# Nanobody changes against a DUF4097 domain-containing protein

Target, from Formimonas warabiya: MIVFLMDKRSGGEVIPEETVSGSIVTEPFSAIEMQNDVADINILYGNEYSVGYTTYEHPICTIKEGKLVIANTVEGGFVADVGKILSDIHITITVPQDVILDSIVIDSKIGKIKVDSMNAQQITVNGEMGLIHMPNIICTGLNVENKAGDVVVSGVVDGNIDIWLQTGNISLNLPKSQEKYIATLGSGLGNVILNDKSVSVVKRQGDGPYQMIAQVNIGDVVIKMD

Starting nanobody (VHH): QVQLQESGGGLVQPGGSLRLSCAASGDIFDIRDRGWYRQSPGKQRELVATIFSSGGTYHVYSVKGRFTISRENAKNAWYLQMNSLKPEDTGVYYCHAMSRLDPGSWGQGTQVTVSS

Computed backbone of the complex, before any changes:
């Protein structure tokens, strides 16, 4: 029986039992681009530019023209016991305080994604399974797609917001931001709660210069921006 | 805006088959997600199946193996093939689309009745 929809020929796929670890102090970078099959991802401020990991295979990490490019793939595919895998498997990217990144781009199949208190111009996350948590971010553009797992964002976004989620809850806490947006909020099956008030559907509400789009098929959209 | 029209409903005996069609018109470039929902008498509307832009599909447990959602890109249409129909499948079936600038568009519904 196939647990994931994977393009494999025959035989079963199992999660490797062994891990590898590493820690690399890198040259400076102003952008992050990640492809991730299985790991929790953490991006945060710290003392230096660095990448630390515990994963099933050594990720490929390169810096090309100021962009940190990480590929964390599992050769031969995988079958996930997601709870167990995610407790032990991670990649952590650290940048020095006061660095403003040009972009953070993450494509992830399985894992929690935390973008902790980062200041970046554009943040783009394409997830499949796992929580996406962005506490206290500052950015000028936010694009998030996720299939399963909550999307939780707080902070300041001076630009367009586009969040689509198949199953789970979208939570945006963007205080004193109401004037920034024309909001389009929707849920196929679930609730839309805007500034603590339950509504049915929000179609292009507001007069701000930026679009806020937050939509879920199954689950709630909770927006607080007053 | 996106406008949706269902067709293909009707009366069928238990064990029979129907194929529902949803035709989309208007501003169709930004449709992210295409689905079928149903509302049985005295019940709330519920999801039946979705097909994503990637081509992946999802079917609720009660219809898995009996119903199949599919789409035809050239016609801006998607379908629900319903096999092995049961009386509990009786209801009004609605197609639904979610697009970037329209948070939810519904068709007017098509009646499916499964009765001997």
């Amino acid at each position: 029986m196939i647990v994931f929809l994977m393009d494999k020929r025959s035989g079963g796929e199992v999660i490797p039992e062994e891990t590898v670890s590493g820690s690399i102090v890198t040259e400076p970078f102003s952008a992050i681009e990640m492809q991730n099959d299985v790991a929790d991802i953490n991006i945060l401020y710290g003392n230096e530019y660095s990448v630390g990991y515990t994963t099933y295979e050594h990720p490929i990490c390169t810096i090309k023209e100021g962009k940190l490019v990480i590929a964390n793939t599992v050769e031969g595919g995988f079958v996930a016991d997601v709870g167990k895998i995610l407790s032990d498997i991670h990649i952590t990217i650290t940048v020095p305080q006061d660095v403003i990144l040009d972009s953070i781009v993450i494509d992830s199949k399985i894992g929690k994604i935390k973008v902790d208190s980062m200041n970046a111009q554009q943040i783009t996350v394409n997830g499949e399974m796992g929580l996406i948590h962005m506490p206290n971010i500052i950015c000028t553009g936010l694009n998030v797609e996720n299939k399963a797992g909550d999307v939780v964002v707080s902070g300041v976004v001076d630009g367009n917001i586009d969040i689509w989620l198949q199953t789970g809850n979208i939570s945006l806490n963007l205080p004193k931001s109401q004037e920034k947006y024309i909001a389009t909020l929707g849920s196929g099956l679930g609730n839309v709660i805007l500034n603590d008030k339950s509504v049915s559907v929000v179609k292009r509400q507001g007069d701000g210069p930026y679009q806020m789009i937050a939509q879920v098929n199954i689950g709630d959209v909770v927006i607080k921006m007053d | 805006q996106v406008q949706l029209q269902e067709s293909g409903g009707g009366l069928v005996q238990p064990g029979g088959s129907l194929r529902l069609s949803c035709a989309a018109s208007g501003d169709i470039f930004d449709i992210r997600d295409r689905g079928w929902y149903r509302q049985s008498p005295g019940k709330q509307r519920e999801l039946v199946a979705t097909i994503f832009s990637s081509g992946g599909t999802y079917h609720v447990y009660s219809v898995k193996g009996r119903f199949t959602i599919s789409r035809e890109n050239a016609k801006n249409a998607w379908y629900l093939q319903m096999n092995s129909l049961k009386p509990e499948d009786t209801g009004v079936y609605y197609c639904h689309a979610m697009s970037r600038l329209d948070p939810g568009s519904w068709g007017q519904g098509t009646q499916v009745t499964v009765s001997s």

The site on the target spanned strand segments around D162–W164, T184–S187, V202–R204 and I213–V216, along with neighboring loops. Residues are numbered sequentially along each chain, not by an antibody scheme.

All structures and effects on binding were computed, and none has been tested experimentally. Each candidate was made from the best design so far, called the template, and compared with it. The first template was the starting nanobody, which had no reliably modeled binding position.

## Y58Q

Y58Q in CDR2 gave a higher predicted affinity and became the template. The smaller, polar glutamine only grazed target Q166. That contact hardly explained the gain, and the tyrosine's uncertain placement prevented a direct comparison.

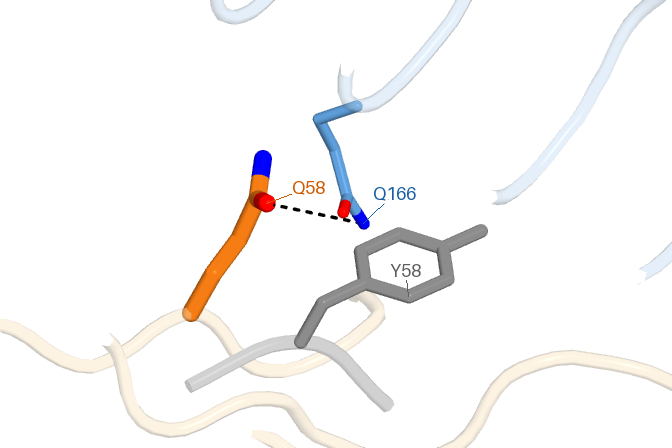
Y58Q beside target Q166, with the old side chain in gray, the new one in orange and target residues in blue. Only one of the repeated predictions is pictured each time, with dashes for its possible hydrogen bonds; the text counts only contacts that most of the models share.

## R100A

Predicted affinity was far lower with R100A in CDR3. The arginine had formed a salt bridge with target D162 and rested against target I213. Alanine has neither the charge nor the reach for this, and the candidate could not be placed reliably.

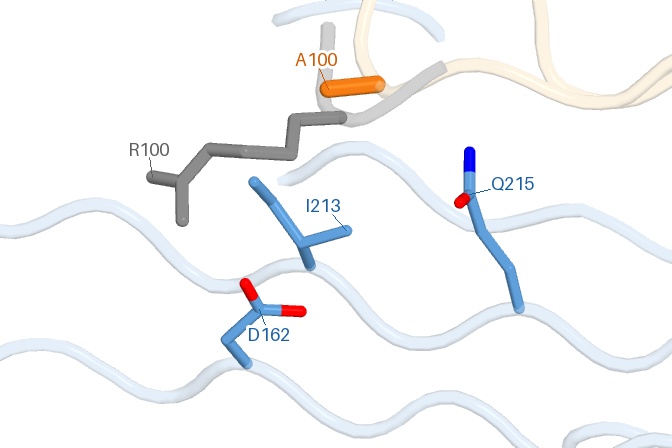
R100A with target D162, I213 and Q215.

## P103L

P103L, also in CDR3, lowered predicted affinity. The proline had nestled against target T184, V201 and K203, whereas the leucine candidate had no dependable binding position. The compact ring may have suited this shallow contact or steadied the loop.

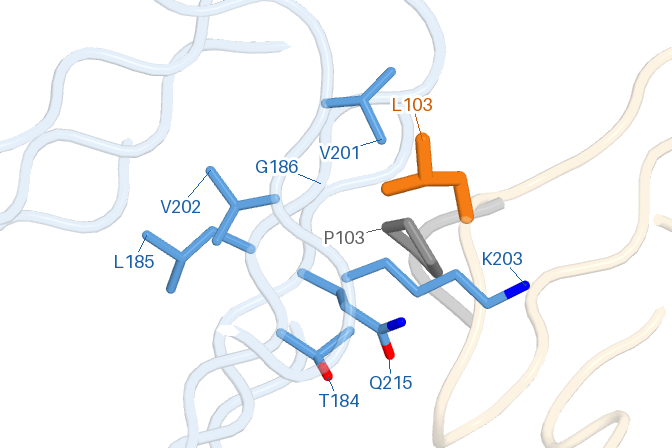
P103L near target T184, V201 and K203.

## D102N/P103Y

The CDR3 pair D102N/P103Y gave a much lower predicted affinity. In the template, binder D102 made a backbone hydrogen bond to target Q215, next to the proline's contacts. With the charge removed and a bulky ring added, placement became uncertain. Neither change could be blamed individually.

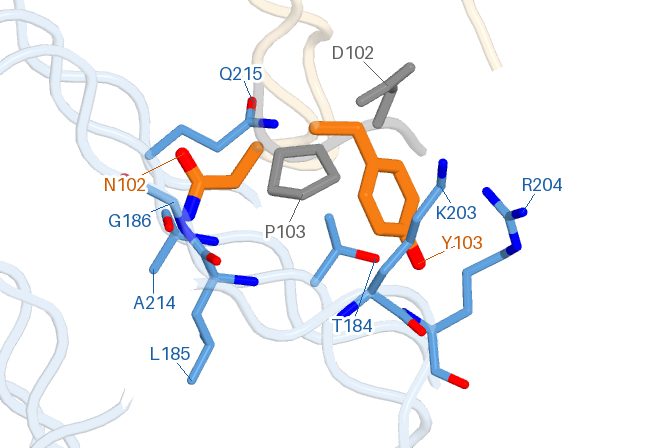
D102N/P103Y laid onto the template's pose, near target T184, K203 and Q215.

## R32N

With R32N in CDR1, predicted affinity fell sharply. The arginine had paired with target D162 and lain against target W164. Asparagine is shorter and neutral, so it probably could not serve both roles, and no reliable arrangement emerged.

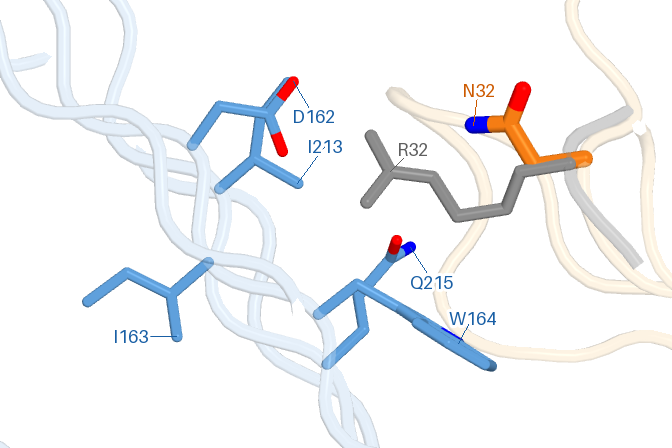
R32N laid onto the template's pose, with target D162 and W164.

## R32S

R32S led to a far lower predicted affinity and again left the complex poorly defined. Serine offers neither a charge for target D162 nor much surface for target W164. Both substitutions suggested that a small polar group could not stand in for this arginine.

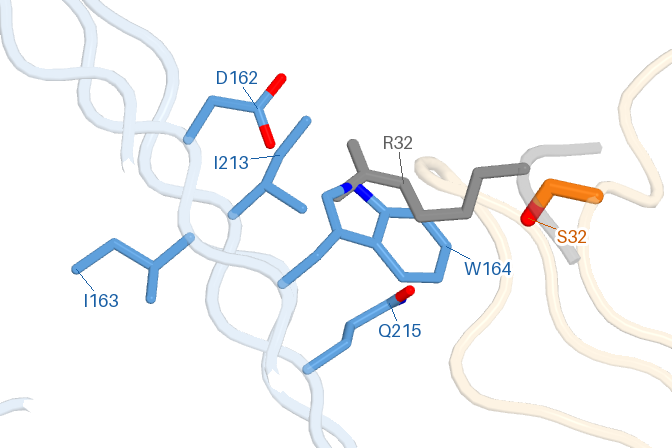
R32S with target D162, W164 and Q215.

## R100V

Predicted affinity was lower for R100V, whose position on the target was uncertain. Valine might in principle suit target I213, but it cannot form the arginine's salt bridge with target D162. Together with the alanine result, this pointed to a need for positive charge, length or both.

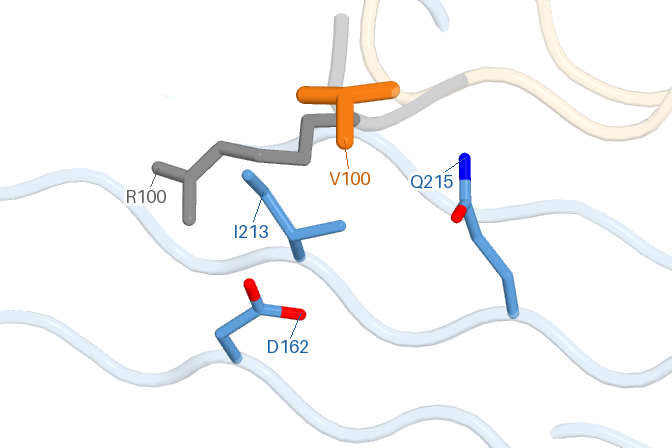
R100V with target D162, I213 and Q215.

## L101D/P103H

L101D/P103H in CDR3 left predicted affinity about the same, and the template was retained. Binder D101 kept the leucine's backbone hydrogen bond to target R204, a bond that requires no particular side chain. Binder H103 held on to target V201 but lacked the proline's contacts with target T184 and K203. Proline was therefore replaceable, at least in this combination.

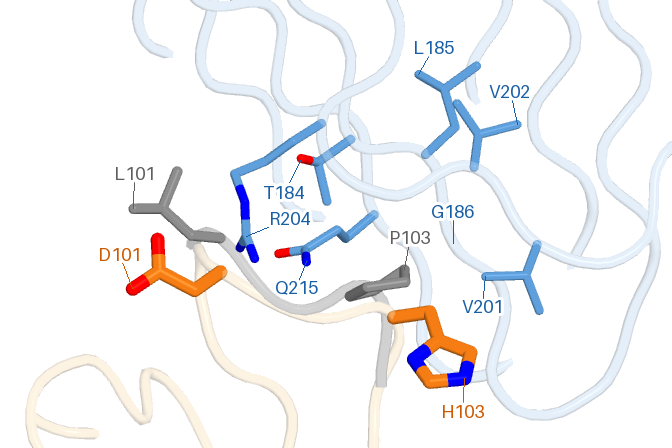
L101D/P103H near target T184, V201 and R204.

## T50L/L101K

Combining T50L in CDR2 with L101K made little difference to predicted affinity, so neither was kept. Binder L50 pressed against target N217, which the threonine had only brushed. Binder K101 lost the backbone bond to target R204 and merely skimmed target T184, K203 and R204.

Elsewhere, binder F52 and M98 gained contact with target Q166 and S187, respectively, while binder R45 and W106 left target L189 and G188. These shifts may have offset one another.

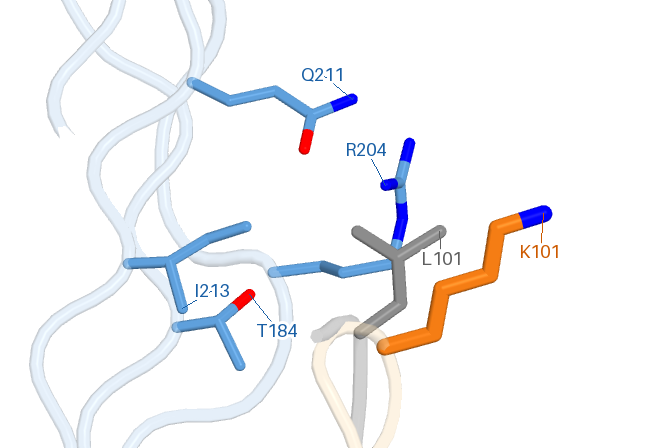
The L101K change near target T184, R204 and I213.

## L101F

L101F raised predicted affinity and was carried forward. The leucine's backbone bond to target R204 gave way to contact between the phenylalanine and target I213, and binder R100 gained a backbone hydrogen bond to target Q215. The aromatic ring may have covered this hydrophobic spot better and helped seat CDR3 along the strand.

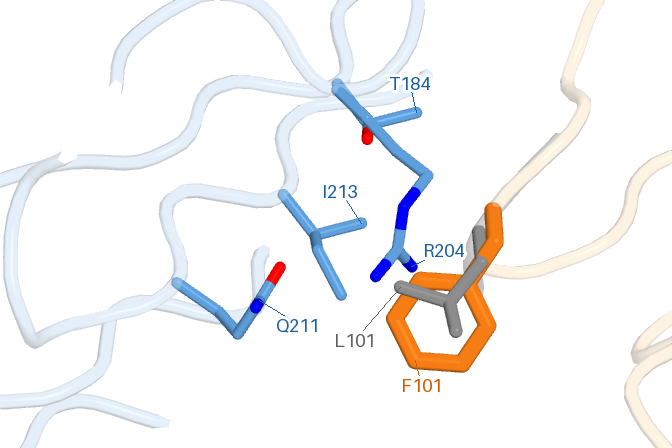
L101F with target T184, R204 and I213.

## S54D

Predicted affinity was higher with S54D in CDR2, which joined the template. The serine had made no consistent contact, while the aspartate formed a salt bridge with target K147. Binder T50 also settled against target Q166. Complementing the lysine's charge probably gave CDR2 an additional anchor.

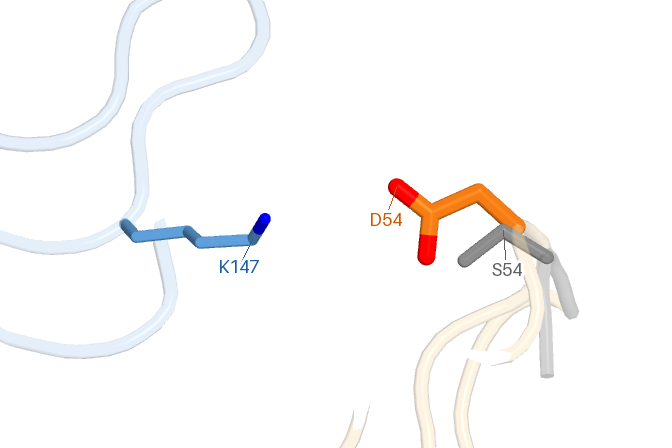
S54D beside target K147.

## M98S

For M98S in CDR3, predicted affinity was much lower. The methionine had lain against target Q215 and N217, but serine only grazed target W164 and N217. Hydrogen bonds from binder R32 to target Q215 and from binder D33 to target W164 disappeared.

Framework Y37 shifted from target L189 to N217 and I218, and binder Q58 reached target K147. These new contacts apparently could not make up for removing a long, space-filling side chain.

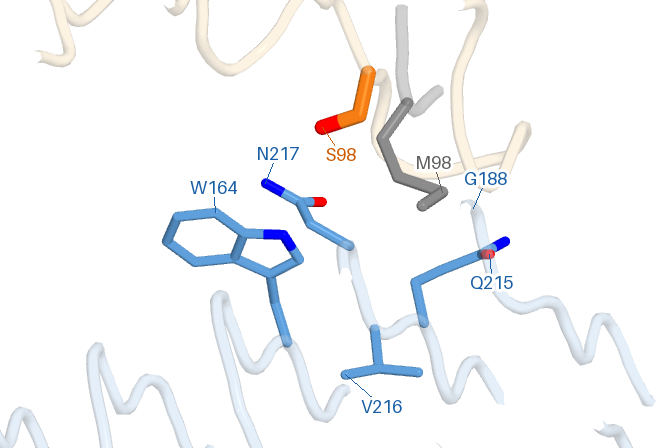
M98S among target W164, Q215 and N217.

## D102E/G104S

D102E/G104S in CDR3 resulted in a lower predicted affinity. The longer glutamate kept the backbone bond to target Q215 and added packing and a salt bridge with target K203. Binder S104 lightly touched target S187 and G188, where glycine had made no lasting contact.

Binder R100, however, lost its backbone bond to target Q215. Either change might have disturbed the loop, so the cause remained unassigned.

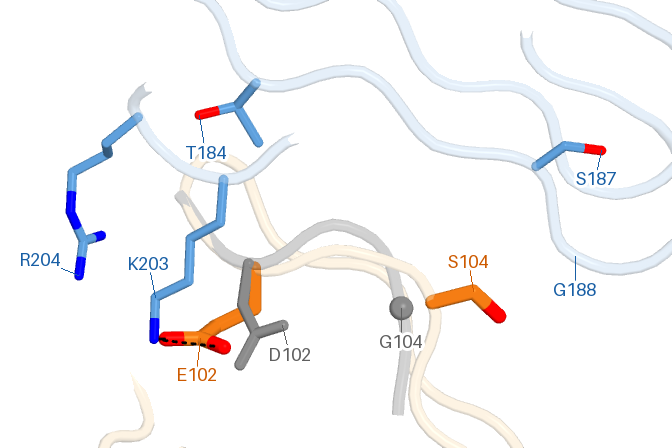
D102E/G104S near target S187, G188 and K203.

## R32H/F101L

Predicted affinity dropped steeply with R32H/F101L. Binder H32 stayed against target W164 and hydrogen-bonded to target E145, but lacked the arginine's salt bridge with target D162 and bond to target Q215. Binder L101 leaned on target R204 instead of I213.

Binder D33 and T50 also lost their hold on target W164 and packing with target Q166, respectively, although binder D102 gained a salt bridge with target K203. Earlier candidates had favored both R32 and F101, so both changes plausibly contributed.

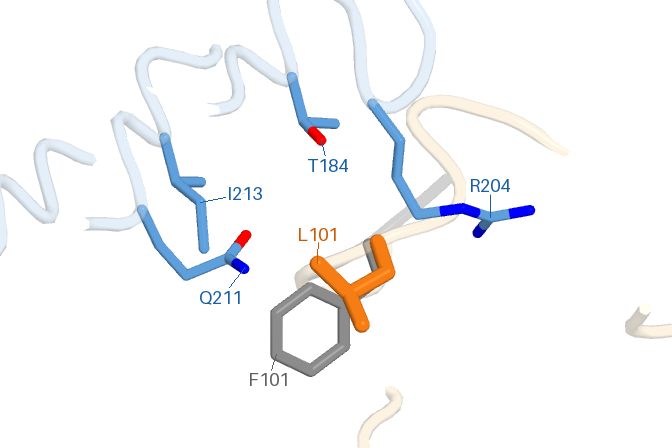
The F101L change near target T184, R204 and I213.

## D54R

D54R made predicted affinity far lower. The salt bridge with target K147 was exchanged for one with target E145. Binder T50 lost its hydrogen bond and packing with target Q166, and binder F52 lost contact with target K147. A long, positive side chain near that lysine probably displaced CDR2, a cost the new ion pair did not cover.

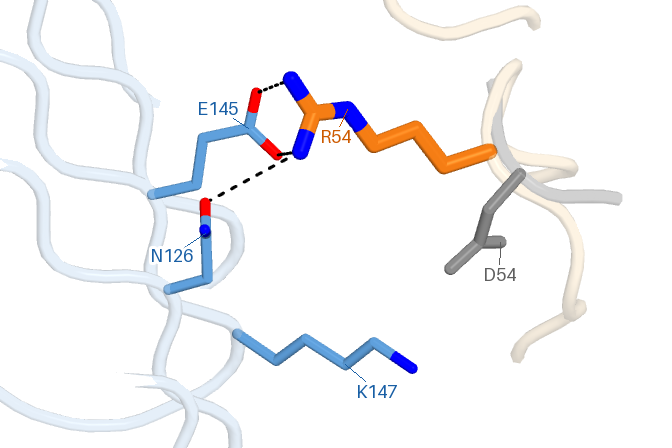
D54R with target N126, E145 and K147.

## I31F/D33S

The CDR1 pair I31F/D33S gave a higher predicted affinity and became the template. Neither residue at binder position 31 contacted the target consistently. Binder S33 retained the aspartate's packing against target W164 and hydrogen bond to target N217, while giving up the bond to W164.

Binder T50 switched its hydrogen bond from target Q166 to N217, which binder F52 now also touched. Framework Y37 and R45 left target L189, with Y37 moving to target G188. The smaller, neutral serine may have allowed a closer fit, but an indirect effect of F31 could not be excluded.

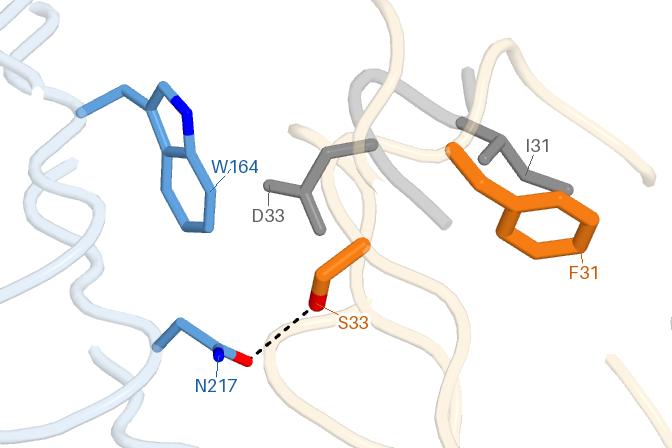
I31F/D33S with target W164 and N217.

## M98S/D102E

Predicted affinity was lower with M98S/D102E, and the template stayed unchanged. Binder M98 had been surrounded by target W164, G186, S187, Q215 and V216, whereas serine offered only a hydrogen bond to W164. Binder E102 formed a salt bridge with target K203 and a backbone bond to target Q215, both residues the aspartate had only brushed.

Binder R32 lost its bond to target Q215, and binder Y37, R45 and T50 reverted to their previous partners. Given the result for M98S alone, lost methionine packing was a likely contributor.

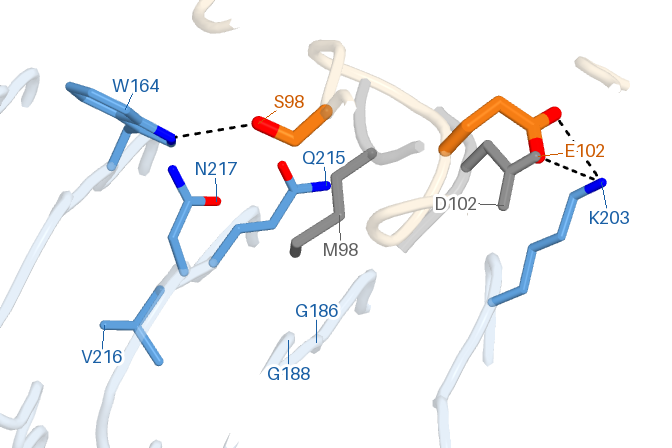
M98S/D102E near target W164, K203, Q215 and V216.

## The resulting design

The best design carried I31F/D33S/S54D/Y58Q/L101F. Its predicted affinity was far higher than the starting nanobody's, and its interface was modeled with confidence.

Final sequence: QVQLQESGGGLVQPGGSLRLSCAASGDIFDFRSRGWYRQSPGKQRELVATIFSDGGTQHVYSVKGRFTISRENAKNAWYLQMNSLKPEDTGVYYCHAMSRFDPGSWGQGTQVTVSS

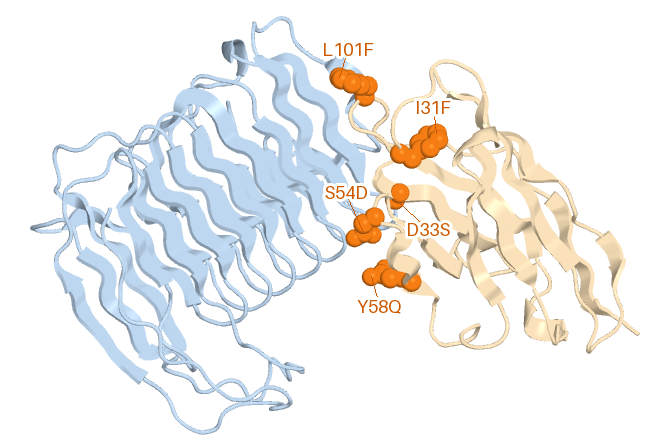
The final complex, with the target in pale blue, the binder in pale orange and the side chains that differ from the start as orange spheres.

## What this target wants from a binder

The predictions favored arginines at binder positions 32 and 100, both paired with target D162 and resting against target W164 and I213, respectively. They also favored a long hydrophobic side chain at binder 98, where methionine filled the space between target W164, G186, S187, Q215 and V216. Binder S99 and R100 secured target Q215 through backbone hydrogen bonds, and compact P103 met target T184, V201 and K203.

On the CDR2 side, the models preferred an acidic residue at binder 54 facing target K147. Small polar S33 and T50 hydrogen-bonded to target N217, while aromatic F52 covered target W164, Q166 and N217. Framework Y37 and L47 added contacts with target G188 and I218. Binder Q58 and F101 each improved predicted affinity, although neither was among the main contacts of the final model.

The predictions argued against replacing either arginine, shrinking M98 or placing a positive charge at binder 54. Leucine at binder 103 was also disfavored, as were the combinations that altered D102. New salt bridges to target K203 or E145 appeared in candidates with lower predicted affinity, so an added ion pair was no substitute for preserving the surrounding contacts.